# Nanobody design against a Bacillales rhodanese-like domain-containing protein

Target: MEHQPLSVDNLVQKTKDKAPLVLLDVRDAEKFRTGSLQLDGVPLLHLPYAAMQEKNGLSELIANLPPEAQIVTVCTSGNKAEKAAALLREQGLTALSLNGGLTAWRKQNGEK

Starting nanobody (numbered sequentially along the chain): EVQLVESGGGLVQAGGSLRLSCVASGITSASGRWAWYRQPPGNERDWVATIIGGITSEADSVKGRFTVSRDNAKNTLYLQMNSLEPEDTATYYCWDLNYWIWGQGTLVTVSS

Computed backbone of the complex, before any changes:
Amino acid sequence: MEHQPLSVDNLVQKTKDKAPLVLLDVRDAEKFRTGSLQLDGVPLLHLPYAAMQEKNGLSELIANLPPEAQIVTVCTSGNKAEKAAALLREQGLTALSLNGGLTAWRKQNGEK
Amino acid sequence: EVQLVESGGGLVQAGGSLRLSCVASGITSASGRWAWYRQPPGNERDWVATIIGGITSEADSVKGRFTVSRDNAKNTLYLQMNSLEPEDTATYYCWDLNYWIWGQGTLVTVSS
């Protein structure tokens, strides 16, 4: 239950509720350059999944995220983002993936 | 009480440079969990750049031209804007994840 991916509707609701969210796009650089999900008041970071898997690849996030931050991992379809969220949770961070990724987001909300 | 104050905006010719500053007061945490957004006239607010720890991300439209940085000793977030274009005209806002607050904004106008 606590690790289920967020729906697009749930993500929108968390933003309206002013939850302390951070979006983490985990796609490679070429895909990130095509655009990513943007939400008013929610910072967006890019950290490719391959970089997260490197030795100490999570050290900057672990050291600098506020403890109450809720990380929402994002990729194209959601599978890589769920793997990324699991890595973050192993380090004690609060992380959930966006179900259906950018594909689901864009179908419901357009390209924003 | 936490407050963010942006400065450094103004009128600049296309191809020019500006450095924006965002000074945070009332913050007791040293961690830099900040973002820059901009709102072009008559448009929605767009994400520009994020910094968390040593990790930075920039929107593709400004990558290579804009650099986000911070000075933790001064509680100041910077946005260095080079090679400015008329489409960069906007009010620029900084945003703090911990306190869920915006600054008042600083207007940048880029003339052709």

All structures and binding effects described here are computed estimates that only experiments could confirm.

## CDR contacts with the target's strands and loops

Trial 1 gave the binder leucine in place of Arg33, tyrosine in place of Ser57 and tryptophan in place of Leu97, which together appeared to impair predicted binding. Arg33 (CDR1) had touched the target's Pro66, Ser57 (CDR2) its Leu45 and His46, and Leu97 (CDR3) its Pro20 and Pro43. The variant could not be placed reliably on the target, and no single edit could be blamed.

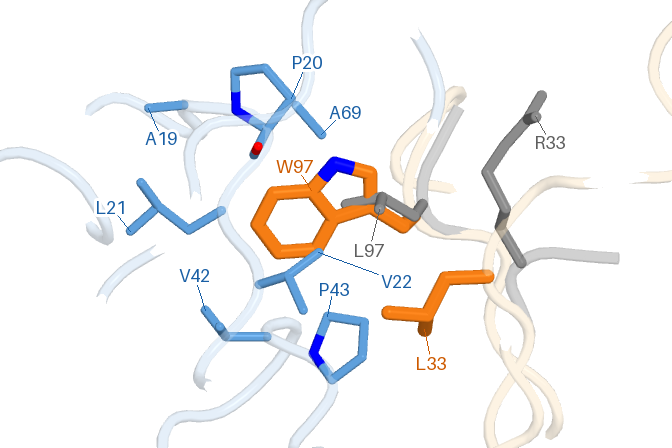
Trp97 and Leu33 overlaid on the earlier pose near the target's Pro20, Val22 and Pro43, with old side chains gray, new ones orange and target residues blue. The close-ups each come from a single predicted structure, whose polar contacts are dashed; the description keeps to bonds found in a majority of the models.

Trial 2 put alanine in place of the binder's Thr50, and the model suggested that binding would be severely compromised. This CDR2 threonine had hydrogen-bonded to the backbone of the target's Leu44 and rested against Leu44 and Leu45. Alanine has no hydroxyl and less bulk, which may explain why no dependable pose emerged.

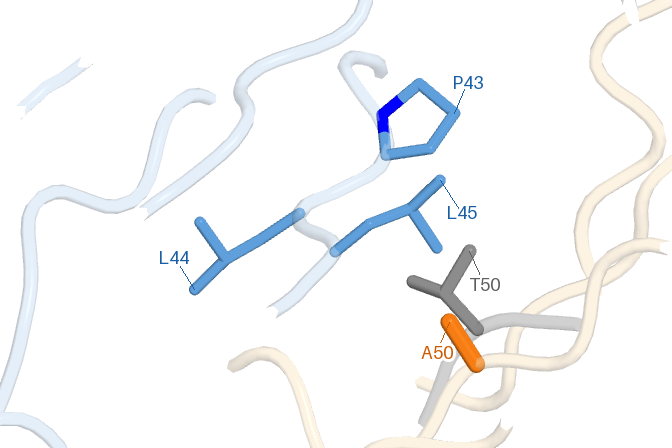
Alanine in place of Thr50, beside the target's Pro43, Leu44 and Leu45.

For this binder, threonine in place of Ile52 (trial 3) was predicted to hinder binding greatly. The CDR2 isoleucine had nestled among the target's Val22, Leu45, Asn64 and Leu65, and the variant's position was uncertain. A smaller, polar side chain probably covered that mostly hydrophobic patch poorly.

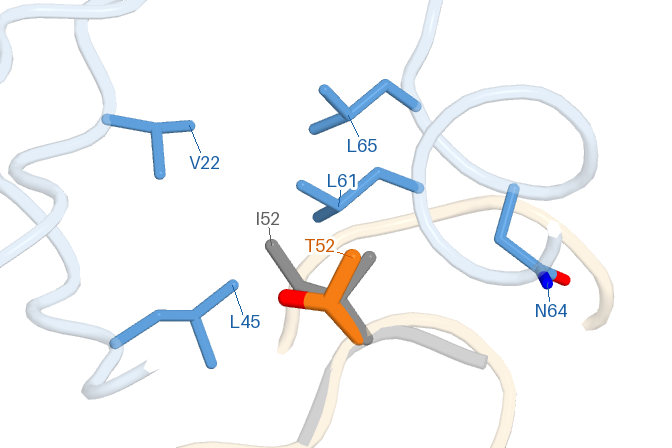
Threonine in place of Ile52, overlaid on the earlier pose near the target's Val22, Leu45 and Leu65.

When introduced together in trial 4, valine in place of the binder's Glu58, serine in place of Leu97 and aspartate in place of Trp100 sharply impaired modelled binding. Glu58 (CDR2) had only grazed the target's Phe32, whereas the two CDR3 residues had covered its Lys18 to Pro20 and Pro43. No convincing pose was found. Removing so much nonpolar surface from CDR3 was a plausible cause, though the edits were not separated.

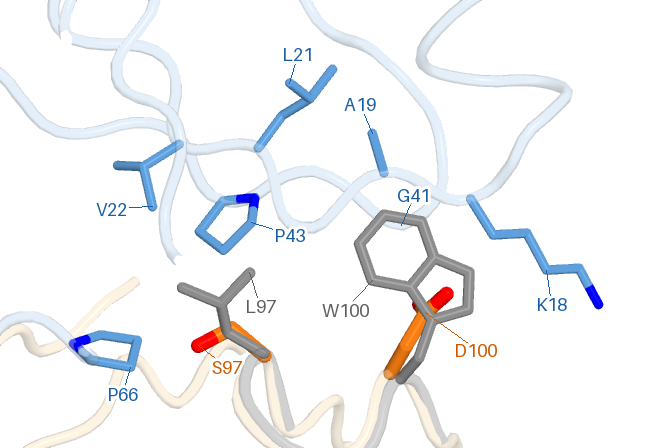
Ser97 and Asp100 overlaid on the earlier pose near the target's Lys18, Ala19 and Pro43.

The trial 5 variant, with leucine in place of the binder's Ile55, was predicted to bind more avidly than the starting design and became the current lead. The CDR2 leucine kept isoleucine's contacts with the target's helical Glu60 and Leu61 and also reached Leu45 on the strand. Branching farther from the backbone apparently let an equally large side chain bridge helix and strand.

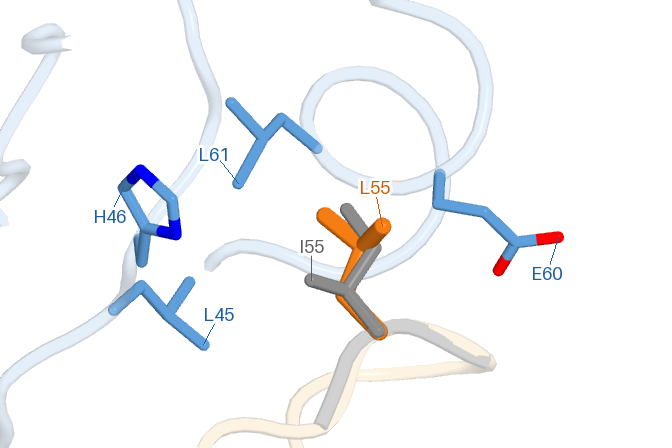
Leucine in place of Ile55, among the target's Leu45, Glu60 and Leu61.

Applied to this binder in trial 6, arginine in place of Trp100 was predicted to be beneficial, and it joined Leu55 in the current lead. Tryptophan had lain along the target's Lys18, Ala19 and Pro20. Arginine still touched Pro20 and added a hydrogen bond to the Lys18 backbone. Its long stem and polar tip may have suited a loop offering both nonpolar surface and an available carbonyl.

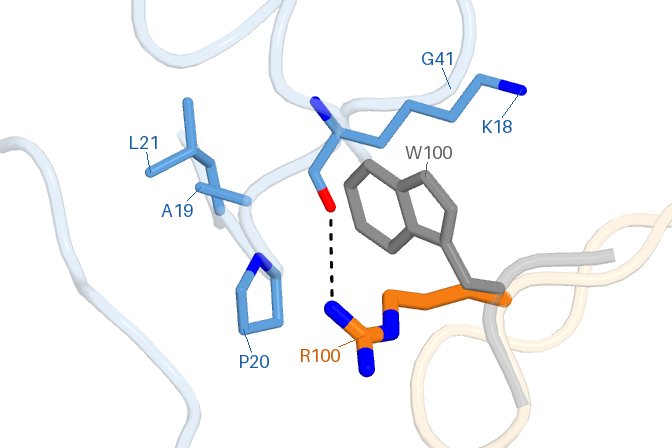
Arginine in place of Trp100, beside the target's Lys18, Ala19 and Pro20.

## CDR2 along the Leu44 to His46 strand

Trial 7 combined glycine in place of the binder's Ser31, isoleucine in place of Thr50 and glutamate in place of Ser57, which appeared to weaken computed binding drastically. Ser31 (CDR1) had merely brushed the target's Asn64, but Thr50 and Ser57 had hydrogen-bonded to the backbone of its Leu44 and His46. Replacing both hydroxyls could explain the lack of a trustworthy pose.

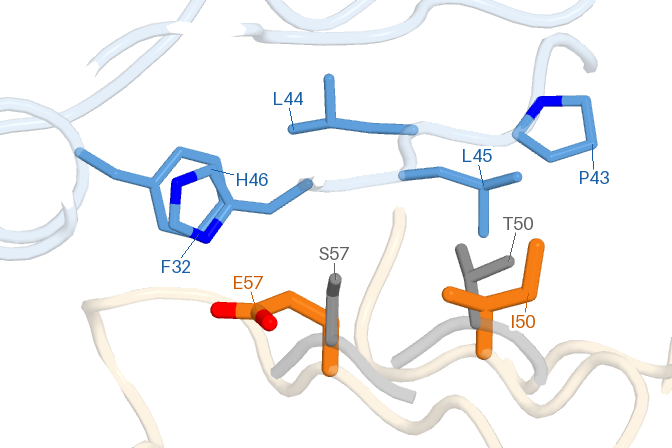
Ile50 and Glu57 beside the target's Leu44, Leu45 and His46.

With only isoleucine in place of the binder's Ser57 (trial 8), binding was expected to be badly compromised. Serine had fitted against the target's Leu45 while bonding to the His46 backbone. The variant had no credible placement, suggesting that a bulky side chain unable to hydrogen-bond did not belong so near the strand.

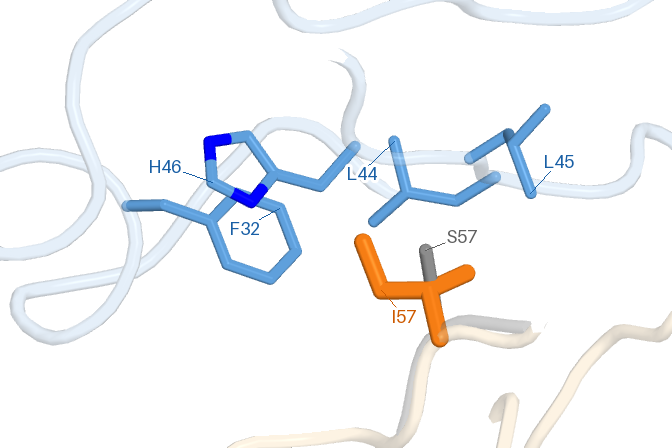
Isoleucine in place of Ser57, overlaid on the earlier pose near the target's Leu45 and His46.

## CDR1 and CDR3 around the target's Pro43

For this binder, trial 9's tryptophan in place of Ser31, threonine in place of Gly32 and aspartate in place of Trp95 were computed to hinder binding severely. Neither new CDR1 residue made lasting contact. Trp95 (CDR3) had covered the target's Gly41 and Pro43 and bonded to the Gly41 backbone, whereas aspartate scarcely reached Gly41. The binder's Arg100 also left the target's Pro20 and bonded to the Ala19 backbone. Losing the broad indole ring was the likeliest cause, though it was not tested alone.

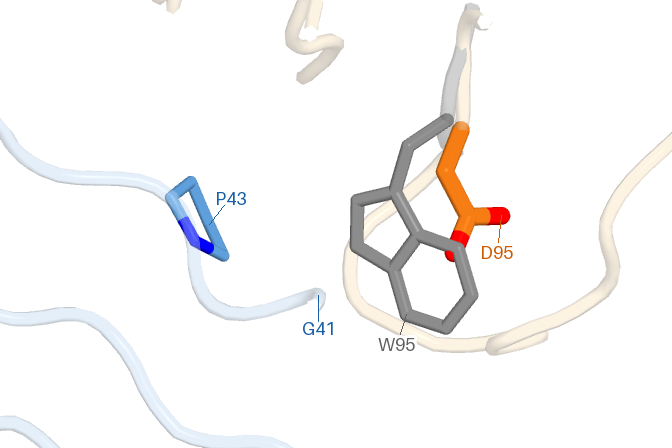
Aspartate in place of Trp95, near the target's Gly41 and Pro43.

Introduced into the binder in trial 10, phenylalanine in place of Leu97 impaired predicted binding. In the current lead, leucine touched the target's Pro20, Val22 and Pro66. The ring kept these contacts and added Leu21, Pro43 and Ala69, while the binder's Ala35 lost touch with Pro43. These changes did not clearly explain the decline, but broader contact evidently did not guarantee a better prediction.

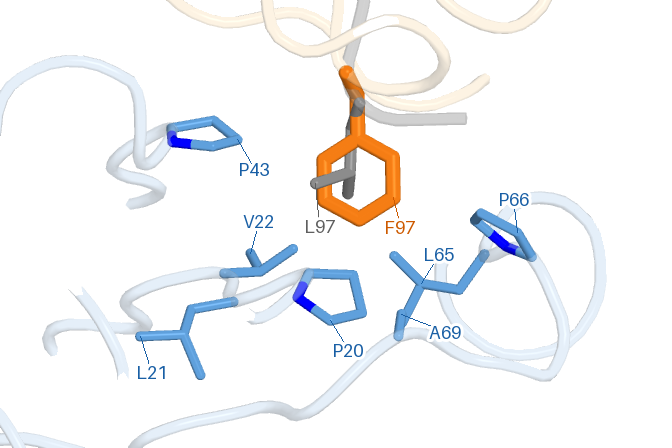
Phenylalanine in place of Leu97, among the target's Pro20, Val22, Pro43 and Pro66.

The trial 11 variant, with isoleucine in place of the binder's Ala35, was expected to bind far less avidly than the current lead. Both side chains at this CDR1 position touched the target's Pro43. With isoleucine, however, the binder's Thr50 lost Pro43 and its Arg33 lost the target's Asn64 and Leu65. The extra bulk probably held neighboring residues off the surface.

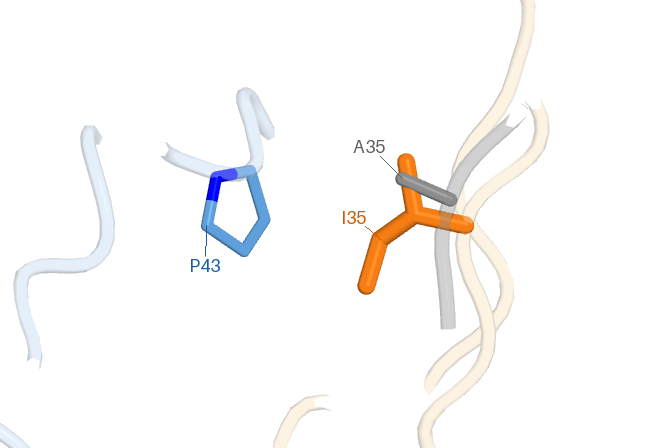
Isoleucine in place of Ala35, against the target's Pro43.

## The edge and center of CDR2

Applied alone in trial 12, valine in place of the binder's Glu58 was predicted to be neutral and was not kept. Either residue only skimmed the target's Phe32, although in the variant the binder's Lys63 lay near the like-charged target Arg33. The result suggested that trial 4's decline had come mainly from its CDR3 edits.

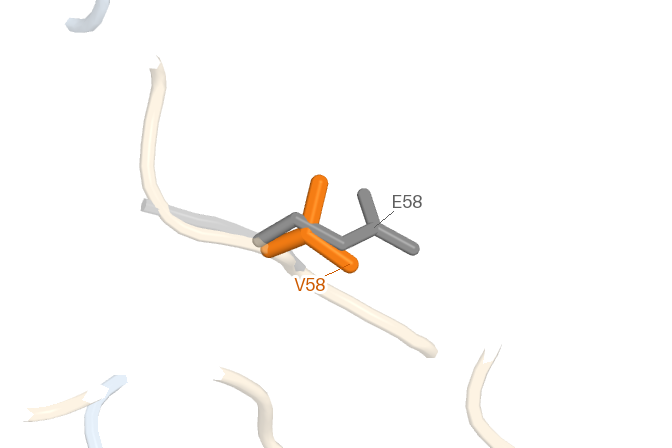
Valine in place of Glu58, with no target residue close enough to be drawn.

Trial 13 gave the binder histidine in place of Arg33, asparagine in place of Thr50 and valine in place of Leu55, which appeared to damage modelled binding heavily. The pose shifted. His33 made no stable contact, Asn50 bonded to the target's His46 backbone instead of Leu44, and Val55 touched Leu47 instead of Leu45, Glu60 and Leu61. In the framework, Tyr37 moved its backbone bond from the target's Val42 to Leu44, and Arg45 lost its salt bridge to the target's Asp40. New hydrogen bonds apparently did not compensate for the slip along the strand.

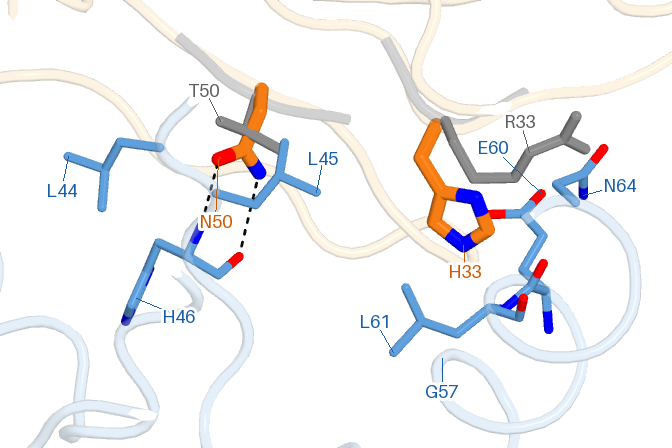
Asn50 and His33, with the old binder overlaid on the new pose, near the target's Leu44, Leu45, His46 and Asn64.

With leucine in place of the binder's Ser57 (trial 14), the calculation indicated that binding would be greatly compromised, and no reliable pose emerged. Leucine fared like isoleucine despite its different branching, pointing again to a need for serine's small size, its bond to the target's His46 backbone, or both.

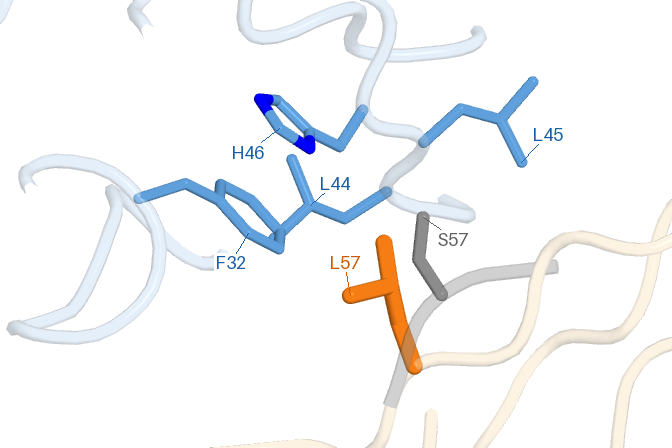
Leucine in place of Ser57, beside the target's Leu45 and His46.

For this binder, isoleucine in place of Thr50, serine in place of Ile52 and phenylalanine in place of Leu55 (trial 15) were predicted to hinder binding strongly. The variant's placement was unresolved. The edits removed the hydroxyl that had bonded to the target's Leu44, shrank the side chain facing its Val22 and Leu65, and enlarged the one facing its Leu61. Any of these could have contributed.

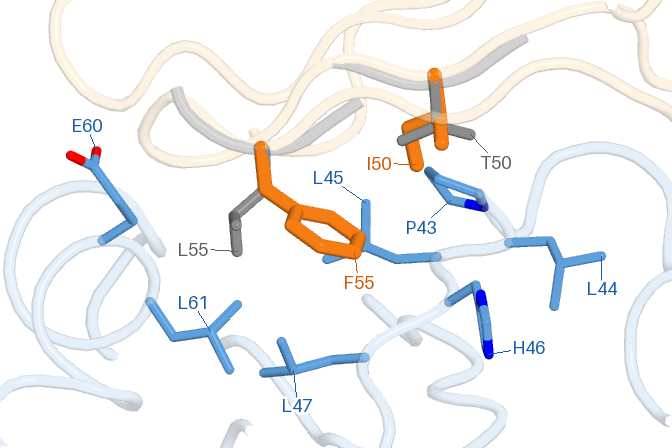
Ile50 and Phe55 overlaid on the earlier pose near the target's Leu44, Leu45 and Leu61.

## CDR1 and CDR3 at the Pro20 and Pro66 loops

When introduced together in trial 16, leucine in place of the binder's Arg33, phenylalanine in place of Leu97 and arginine in place of Asn98 improved predicted binding, and all entered the current lead. Arg33 had lain along the target's Asn64 to Pro66, while leucine met the nonpolar Val22, Pro43 and Pro66. Phe97 extended its predecessor's contacts to the target's Pro43, Glu68 and Ala69. Asn98 (CDR3) had touched the target's Pro66, whereas arginine formed a salt bridge with Glu68.

The binder's Ile52 also gained the target's Leu61, while Ala35 and Thr50 gave up some packing. Since Phe97 alone had been unfavorable, the gain probably depended on Leu33, Arg98 or the combination.

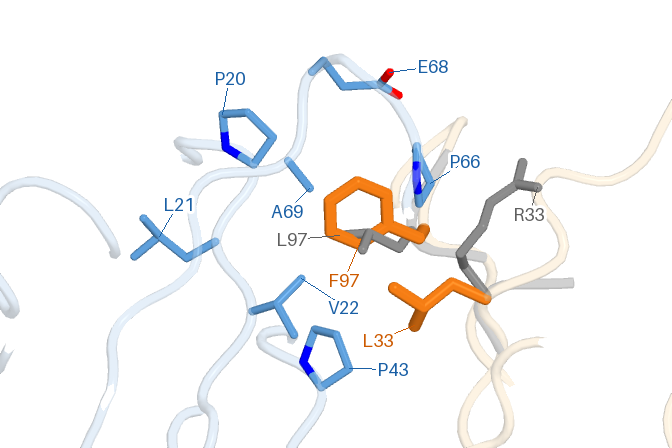
Phe97 and Leu33 among the target's Val22, Pro43, Pro66 and Glu68.

The trial 17 variant, with valine in place of the binder's Phe97, was expected to bind about as well as the current lead, which stayed unchanged. Valine retained only the target's Pro20 and Pro43. Meanwhile the binder's Ala35 and Thr50 regained Pro43, and Trp95 bonded to the target's Gly41 backbone. These recovered contacts may have offset the ring's wider coverage.

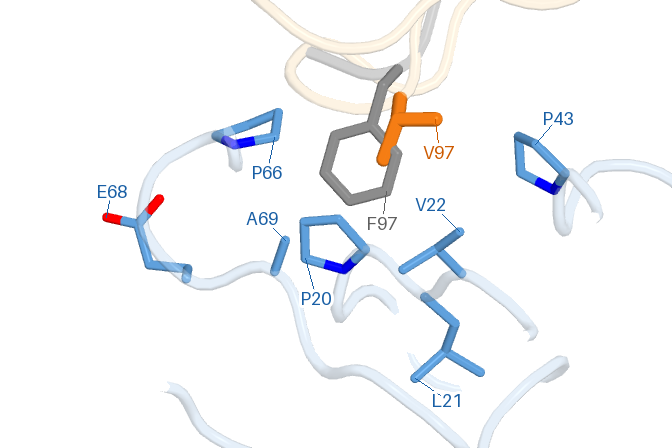
Valine in place of Phe97, near the target's Pro20, Pro43 and Pro66.

Applied to this binder in trial 18, phenylalanine in place of Arg100 was predicted to be neutral and was not adopted. The ring leaned on the target's Lys18 but lost the backbone hydrogen bond and the Pro20 contact. The contacts did not explain why this cost so little, and they cautioned against crediting trial 6's gain to that bond alone.

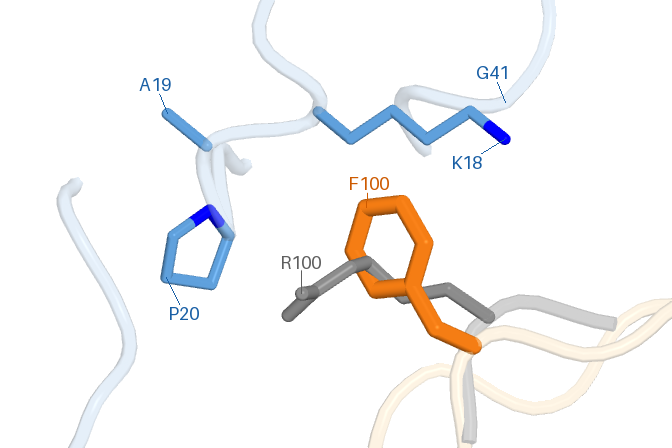
Phenylalanine in place of Arg100, near the target's Lys18 and Pro20.

## The resulting design and the target's preferences

The best design overall came from trial 16 and carried Leu33, Leu55, Phe97, Arg98 and Arg100. It was predicted to bind far better than the starting nanobody, with a confidently modelled interface.

Final sequence: EVQLVESGGGLVQAGGSLRLSCVASGITSASGLWAWYRQPPGNERDWVATIIGGLTSEADSVKGRFTVSRDNAKNTLYLQMNSLEPEDTATYYCWDFRYRIWGQGTLVTVSS

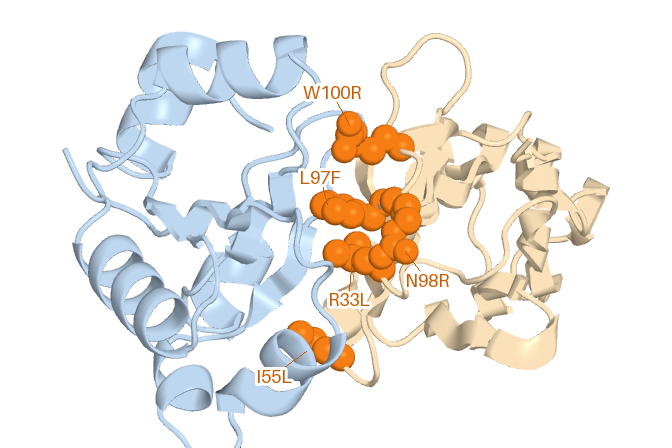
The whole final complex, with the target pale blue, the binder pale orange and the side chains that differ from the start shown as orange spheres.

The predictions favored small hydroxyl side chains, the binder's Thr50 and Ser57, against the backbone of the target's Leu44 to His46 strand. Beside them, they favored aliphatic Ile52 and Leu55 over the target's Leu45 and Leu61. Near the target's Pro43, they favored a small binder residue at 35 and probably tryptophan at 95. The framework's Tyr37, Arg45, Trp47 and Trp102, never edited, held the target's Gln38 to Val42 loop.

Leucine at binder position 33 and arginine at 98, facing the target's Pro66 and Glu68, were favored as part of a combined edit. In that setting, position 97 accepted valine or phenylalanine and position 100 arginine or phenylalanine. Position 58 seemed to matter little. The predictions argued against removing the hydroxyl at 50, adding bulk at 35 or 57, placing a small polar residue at 52, and stripping nonpolar surface from CDR3.